# Nanobody design against a bacterial DUF3052 domain-containing protein

Target sequence: MTPLFKKLNYKGQEQILVVNAPESFKKELDALAQSTEVIIYSDSAKPEAVTFALCFVMTQAEIDRFISTVERKLPGDVVIWICYPKASSKRYKCDFNRDTGFGILGDYGLEAVRQVAIDEDWSALRFRKVEYIKNITRRESFALTKEAKRRTNRRGE

Starting nanobody: QVQLQESGGGLVQAGGSLRLSCAASGSISGIQAMGWYRQAPGKEREQVAGITVFGGTNYADSVKGRFTISRDNDTVYLQMNSLKPEDTAVYYCAAGPRRFSSDSSGAAYWGQGTQVTVSS

The two are predicted to dock like this:
């Protein structure tokens, strides 16, 4: 297990789903594949046993597609990382930022819970199903679901 | 092995349109991105447009609003409108198992190129 995957909360999951990884991530994937089944996404992939997913996105359309095609099939307390270009990246640009791109995930019961730098070009934001989050802190700017907003605004219940 | 077959290049007057096609065949199940690069004489190869397996598109600033990339199964198209003499180049279809960068990293397979010439 590489230091990066420790930061990504990898706990020895049997299968990992990967979508649109950049060339700069190839070495990490090759190292991980020595001990874990890495499933590269295709429209025919069946990710029903996957509990750890990495999705590299540069556009809002790609976030929307992840939700409509993949997320509905991820069971239980799945570790979901949405990876997106840093504003400082010289090689990649995206049409959103952390504050504007991820609202749709709230409609599907997902909260942002942690951010990690992958490398000089990519950041990763971890999402978790809200029903598995025991203590939602008072960070209203990060609350995406109706349930998380209710918990952080106790007078509004 | 992936094979890329380009078509649709040629000579066109400024302000005209062309549509490039690129059909992928062979061991295509691992392809995550396809797109177009171009290289004019004496210049470095540059990304023109890309499309991912999730349908996300990106464009070089110099072609935004004029060029449109699209995908139908294993064929990628580049619709080029309002062509300028500056668009004259060899256009290369590219495909790869990973997302492309502006410096062409991530592309593993290349077509032989098709010439686009825009006359004034």
């Amino acid at each position: 297990m590489t230091p990066l995957f420790k930061k990504l909360n990898y706990k020895g999951q049997e299968q990992i789903l990967v979508v649109n990884a950049p060339e700069s991530f190839k070495k990490e994937l090759d190292a991980l594949a020595q001990s874990t089944e890495v499933i590269i996404y295709s429209d025919s992939a069946k990710p029903e046993a996957v509990t750890f997913a990495l999705c590299f996105v540069m556009t809002q359309a790609e976030i929307d597609r992840f939700i409509s095609t993949v997320e509905r099939k991820l069971p239980g307390d799945v570790v979901i990382w949405i990876c997106y270009p840093k504003a400082s990246s010289k090689r990649y640009k995206c049409d959103f930022n952390r504050d504007t791109g991820f609202g749709i995930l709230g409609d599907y019961g997902l909260e942002a819970v942690r951010q990690v730098a992958i490398d000089e070009d990519w950041s990763a934001l971890r999402f978790r199903k809200v029903e598995y989050i025991k203590n939602i802190t008072r960070r209203e700017s990060f609350a995406l679901t109706k349930e998380a907003k209710r918990r952080t605004n106790r007078r509004g219940e | 092995q992936v094979q890329l077959q380009e078509s649709g290049g040629g000579l066109v007057q400024a302000g005209g349109s062309l549509r490039l096609s690129c059909a992928a065949s062979g061991s295509i199940s691992g392809i995550q991105a396809m797109g177009w690069y171009r290289q004019a004489p004496g210049k470095e190869r540059e990304q023109v447009a890309g499309i991912t397996v999730f349908g996300g598109t990106n464009y070089a600033d110099s072609v935004k609003g004029r060029f449109t990339i699209s995908r139908d199964n294993d064929t990628v198209y580049l619709q080029m409108n309002s062509l300028k003499p500056e668009d004259t180049a060899v256009y290369y279809c590219a495909a790869g198992p990973r997302r492309f960068s502006s410096d062409s990293s991530g592309a593993a397979y290349w077509g032989q190129g098709t010439q686009v010439t825009v006359s004034s």

All structures were predicted, and each effect reflects a model's scoring of the interface rather than a measurement.

## CDR3 positions 98 and 99

The first design changed the binder's Arg98 to Leu and Arg99 to Asp, and it scored far below the starting nanobody. Arg98 had formed a salt bridge with the target's Glu23, and Arg99 another with its Glu62. The model could not place the variant reliably. Losing both bridges while bringing a carboxylate toward an acidic surface was a plausible cause.

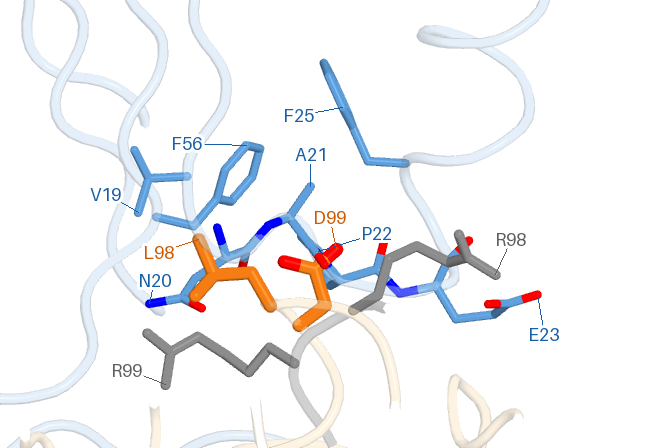
Arg98 to Leu and Arg99 to Asp, overlaid on the parent's pose near target Asn20, Ala21 and Glu23, with old side chains gray, new ones orange and target residues blue. In every panel, a dashed line is a polar contact in that particular model; a bond that most other predictions lack is treated as absent in the text.

Arg98 to Tyr, made alone, ranked far higher than the start and became the parent. Tyrosine gave up the salt bridge but still lay against the target's Ala21, Pro22, Glu23 and Lys26. A rigid ring probably suited the alanine, proline and neighboring side-chain carbons better than a flexible cation close to that lysine.

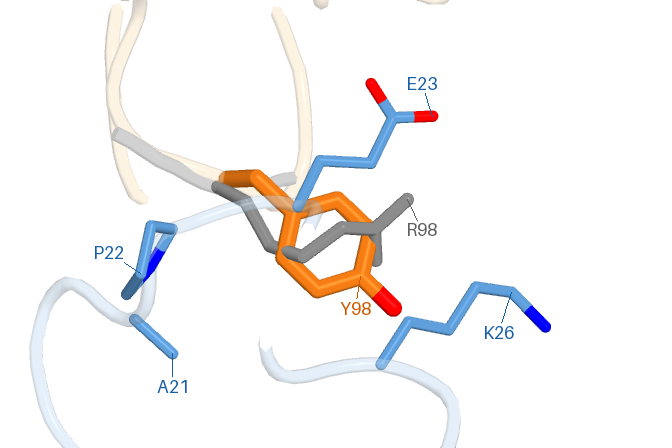
Arg98 to Tyr beside target Ala21, Pro22, Glu23 and Lys26.

## CDR2 position 54 and the target's Val19 and Phe66

The next design combined Phe54 to Leu, Arg99 to Ile and Ser104 to Pro. It scored above the parent, and all three replacements were carried forward. Leu54 kept the target's Val19, Glu62, Arg65 and Phe66 as neighbors, though it no longer reached Cys55 or Val70. Ile99 lost the salt bridge to target Glu62 but retained the backbone hydrogen bond to Ala21 and contact with Pro22, Met58 and Trp122, nonpolar partners that may favor an aliphatic side chain. Pro104 had no lasting contact, and no replacement could be credited separately.

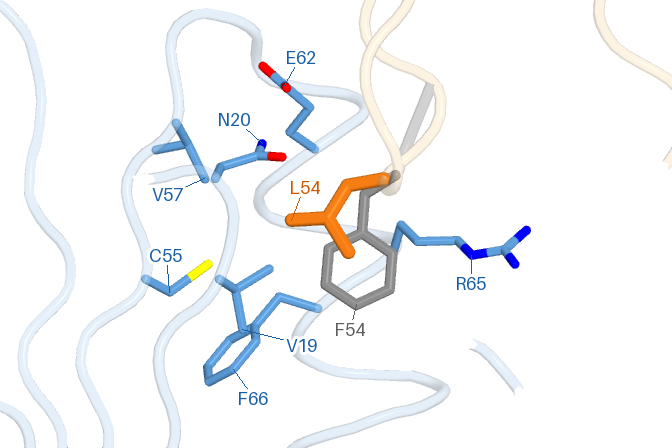
Phe54 to Leu among target Val19, Asn20, Glu62, Arg65 and Phe66.

With Leu54 to Arg and Phe100 to Ser, the nanobody was far less likely to bind, by the model. No dependable pose emerged. Phe100 had only grazed the target's Tyr92, so suspicion fell mainly on placing a charge beside its nonpolar Val19 and Phe66 and positive Arg65.

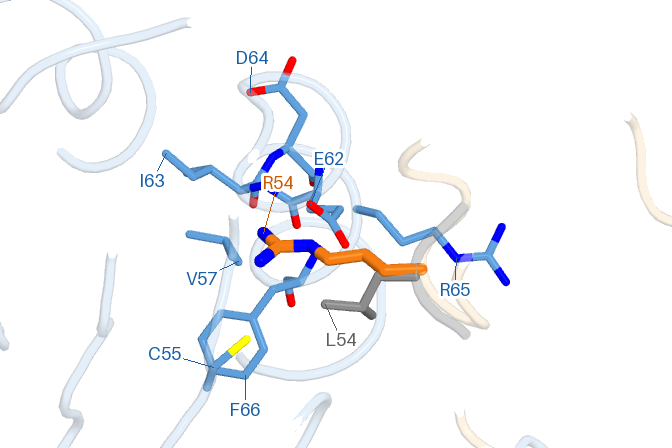
Leu54 to Arg, overlaid on the parent's pose near target Glu62, Arg65 and Phe66.

Pairing Gln32 to Met with Leu54 to Lys ranked far lower than the parent and left the binder's placement uncertain. Methionine could not reproduce the glutamine's hydrogen bonds to the target backbone at Asn20 and Tyr41, while lysine brought a charge to leucine's largely nonpolar site. Either could have accounted for the fall.

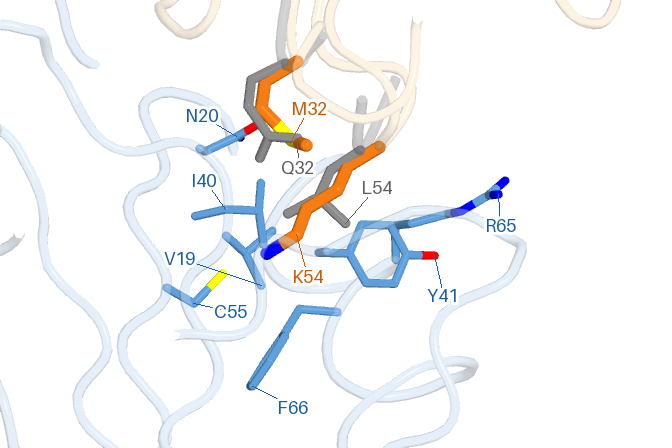
Gln32 to Met and Leu54 to Lys, overlaid on the parent's pose near target Asn20, Tyr41, Arg65 and Phe66.

## The rim and the target's Asn20 loop

A design carrying Gly30 to Arg, Tyr98 to Phe and Ser102 to Arg scored about level with the parent and was not kept. Phe98 covered the same target residues as tyrosine, suggesting that the ring mattered more than the hydroxyl. Arg30 only brushed the target's Ile40, and Arg102 gained a backbone hydrogen bond with its Arg91, without a net benefit to the design.

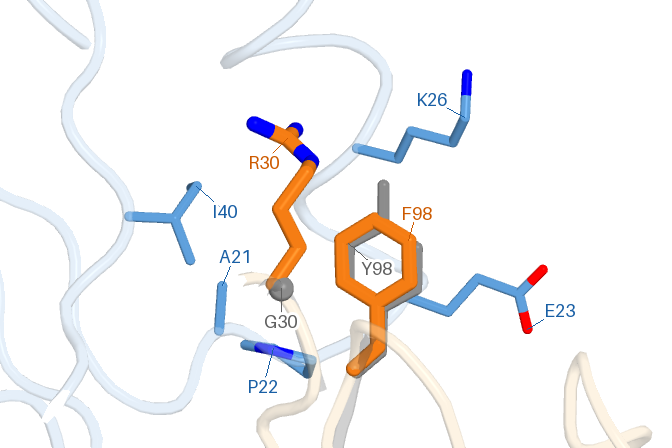
Tyr98 to Phe and Gly30 to Arg with target Ala21, Pro22, Glu23, Lys26 and Ile40.

Gly56 to Asp together with Gly106 to Ala scored far below the parent. Asp56 made a hydrogen bond to the target's Thr59 but sat against its Glu62, and repulsion between the carboxylates may have outweighed that bond and others gained elsewhere. Position 106 remained at the fringe of target Glu23. Losing either glycine's backbone freedom could also have contributed.

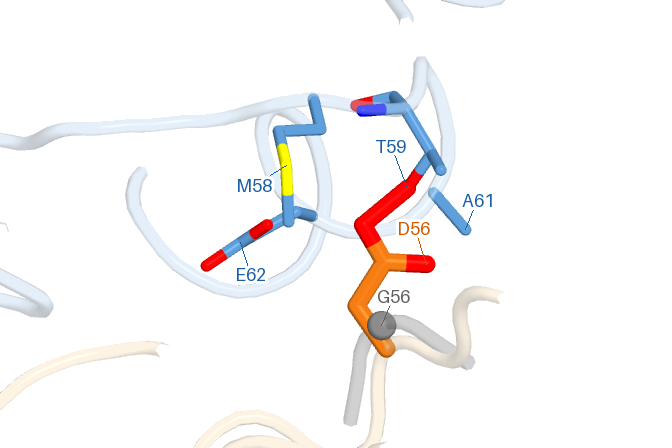
Gly56 to Asp beside target Met58, Thr59, Ala61 and Glu62.

Changing Gln32 to Leu and Tyr98 to Asp made binding far less likely, by the model, which found no convincing arrangement for the pair of proteins. Leucine lacked the amide that had bonded to the target backbone. Aspartate removed the ring from the target's Pro22 patch and would have put a negative charge near its Glu23, so both replacements were suspect.

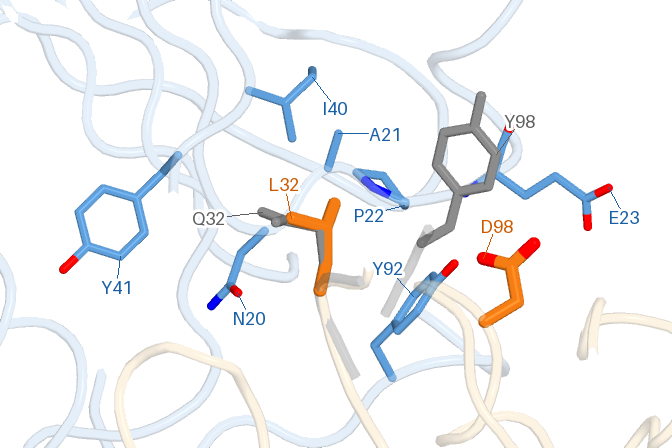
Gln32 to Leu and Tyr98 to Asp, overlaid on the parent's pose near target Asn20, Pro22, Glu23 and Tyr41.

Ser102 to Arg on its own left the ranking essentially unchanged, and the parent stayed. Like serine, arginine merely skimmed the target's Lys90 and Arg91, adding a faint touch on Lys93. Such marginal contact was consistent with an exposed position where a long side chain had room but little to do.

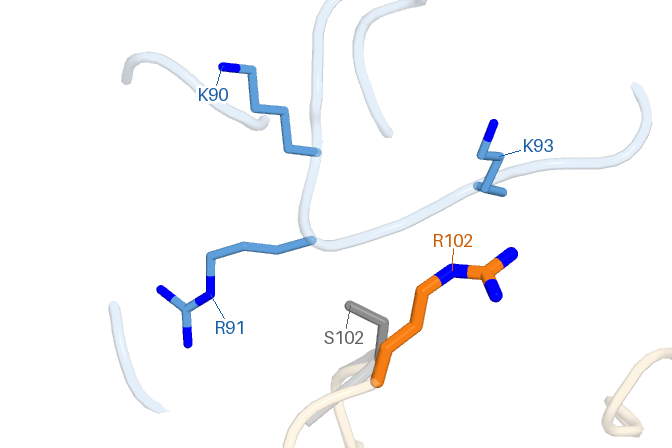
Ser102 to Arg beside target Lys90, Arg91 and Lys93.

## The nonpolar center and the CDR1 side

Three replacements, Leu54 to Ile, Ile99 to Phe and Ser102 to Thr, together ranked lower than the parent. Ile54, branched closer to the backbone than leucine, lost the target's Phe66. Phe99 kept the backbone bond to target Ala21 but lay against Tyr92 and no longer against Asn20 or Trp122. Thr102 made no persistent contact. The loss suggested that shape mattered at the two nonpolar sites, although their shares could not be separated.

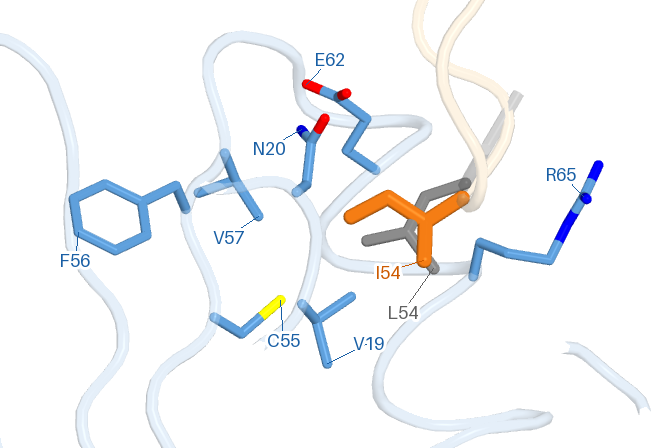
Leu54 to Ile among target Val19, Asn20, Glu62 and Arg65.

The design with Gly30 to Met, Gln32 to Phe and Pro97 to Val scored far below the parent. Phe32 rested on the target's Ile40, Tyr41 and Ser42 but made neither of glutamine's hydrogen bonds, and the extra packing apparently did not compensate. Met30 and Val97 had little or no contact with the target, though removing the proline might have loosened CDR3.

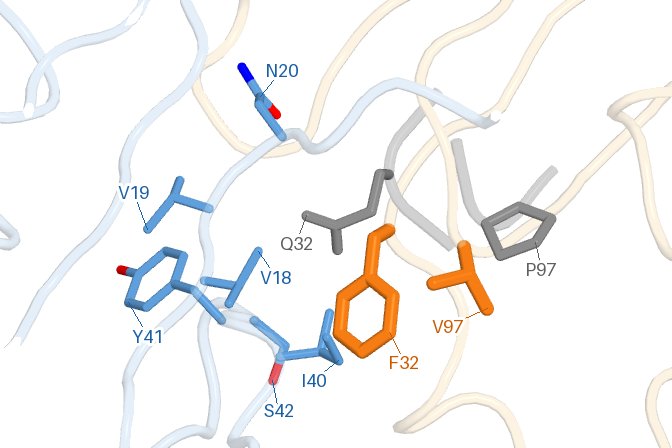
Gln32 to Phe and Pro97 to Val with target Asn20, Ile40, Tyr41 and Ser42.

## CDR3 and the target's Arg91 loop

Gly96 to Ser combined with Ser102 to Arg ranked higher, and this design became the parent. Arg102 formed a backbone hydrogen bond with the target's Arg91 and lay along Arg91 and Lys93, while Ser96 had no stable contact. Arginine alone had changed little, so the gain seemed to need Ser96, perhaps through the shape of the loop. The contacts did not settle this, since the same backbone bond had appeared earlier in a design that scored level.

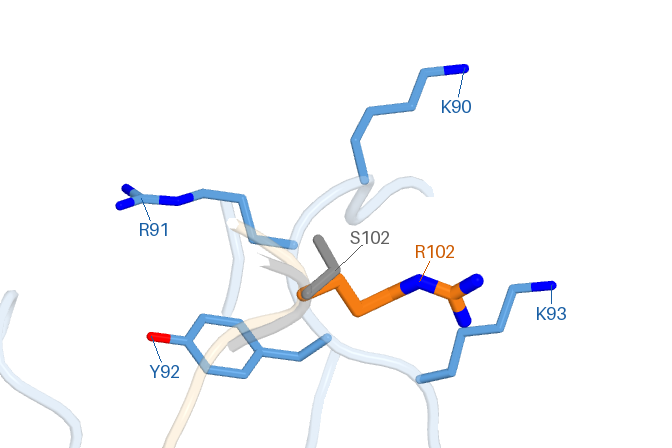
Ser102 to Arg with target Lys90, Arg91, Tyr92 and Lys93.

## CDR2 between the target's Tyr41 and Glu62

Ser29 to Thr with Val53 to Tyr scored below the new parent. Tyr53 kept valine's contact with the target's Tyr41, reached Ser42 and hydrogen-bonded to Asp43, whereas Thr29 lost serine's light touch on that loop. Elsewhere, the binder's Thr52 and Ile99 lost packing against target Asn20 and Tyr92, respectively. The larger ring may have won its new bonds by shifting the rest of the interface.

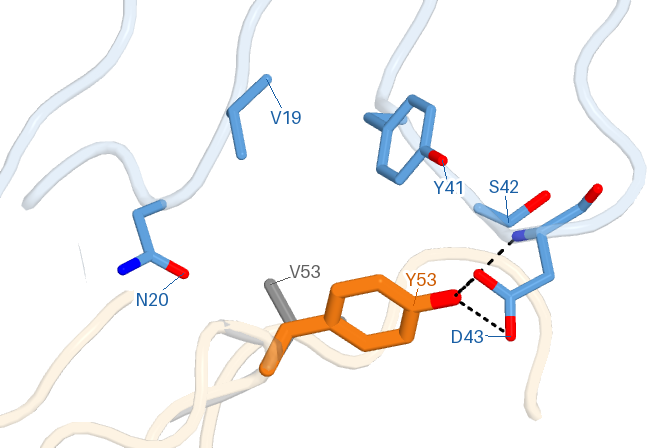
Val53 to Tyr beside target Tyr41, Ser42 and Asp43.

The model judged a design with Leu54 to Thr and Arg102 to Glu far less likely to bind and gave it no trustworthy pose. Threonine was probably too short and polar to replace leucine against the target's Val19 and Phe66. Glutamate might have been expected to suit the basic loop around target Arg91, but any benefit was hidden in this pairing.

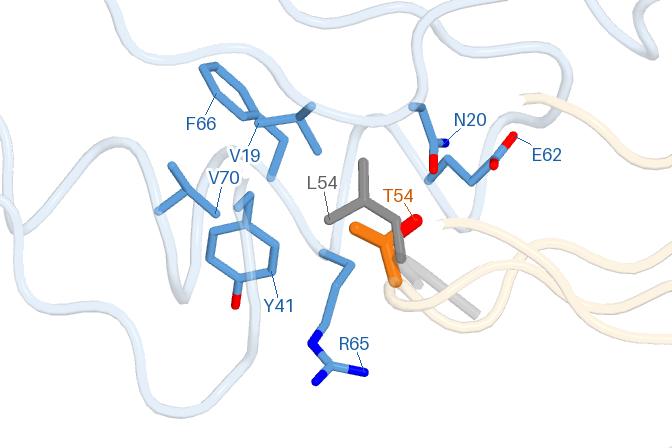
Leu54 to Thr, overlaid on the parent's pose near target Val19, Glu62, Arg65 and Phe66.

The single replacement Thr52 to Leu ranked far lower than the parent. Threonine had hydrogen-bonded to the target's Asn20 and Glu62, while leucine only leaned on Glu62. The binder's Leu54 also traded target Glu62 for Tyr41 and Val70. The likeliest explanation was that a bulkier, nonpolar side chain deprived two polar groups of their partner and disturbed the neighboring fit.

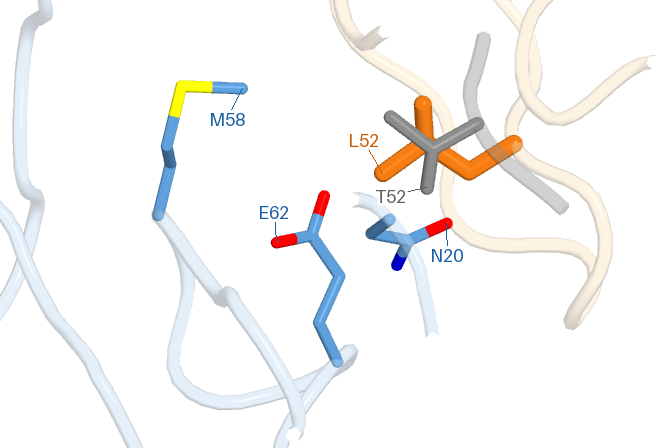
Thr52 to Leu among target Asn20, Met58 and Glu62.

## The whole interface

The best design carried Phe54 to Leu, Gly96 to Ser, Arg98 to Tyr, Arg99 to Ile, Ser102 to Arg and Ser104 to Pro. It scored far above the starting nanobody, with a confidently predicted interface.

Its sequence: QVQLQESGGGLVQAGGSLRLSCAASGSISGIQAMGWYRQAPGKEREQVAGITVLGGTNYADSVKGRFTISRDNDTVYLQMNSLKPEDTAVYYCAASPYIFSRDPSGAAYWGQGTQVTVSS

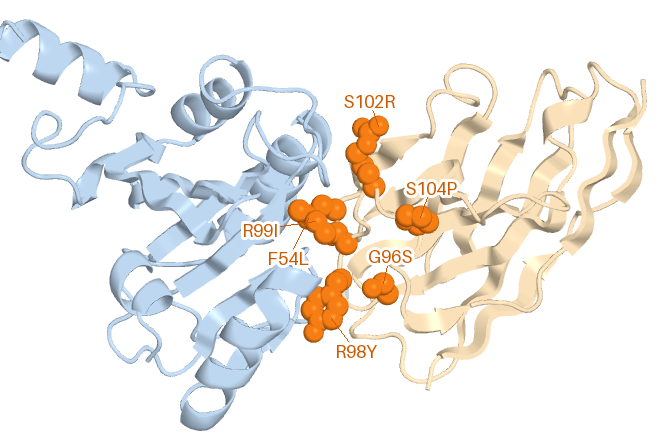
The final complex, with the target pale blue, the binder pale orange and side chains that differ from the start as orange spheres.

The predictions favored three packing anchors on the binder. Position 98 did best with an aromatic ring over the target's Ala21 and Pro22, and tyrosine there gave the only gain traced to a lone replacement. The best design placed Leu54 against target Val19 and Phe66, and Ile99 against Pro22, Met58 and Trp122 with its backbone bonded to Ala21.

Around these anchors, the predictions favored keeping the small hydroxyl side chain of Thr52 between the target's Asn20 and Glu62. They also favored the amide of Gln32 on the target backbone, although that residue was never replaced alone. At the rim, Arg102 helped only in company with Ser96, and the binder's Asp103 and framework Arg71 formed salt bridges with target Arg91 and Asp43, respectively.

Designs ranked lower when they carried a charged or small polar residue at binder position 54, an aspartate at 56, 98 or 99 near the target's glutamates, a nonpolar residue at 32 or 52, or a large ring at 53 or 99. Except at position 52, these cautions came from combined replacements and remained inferences about the individual sites.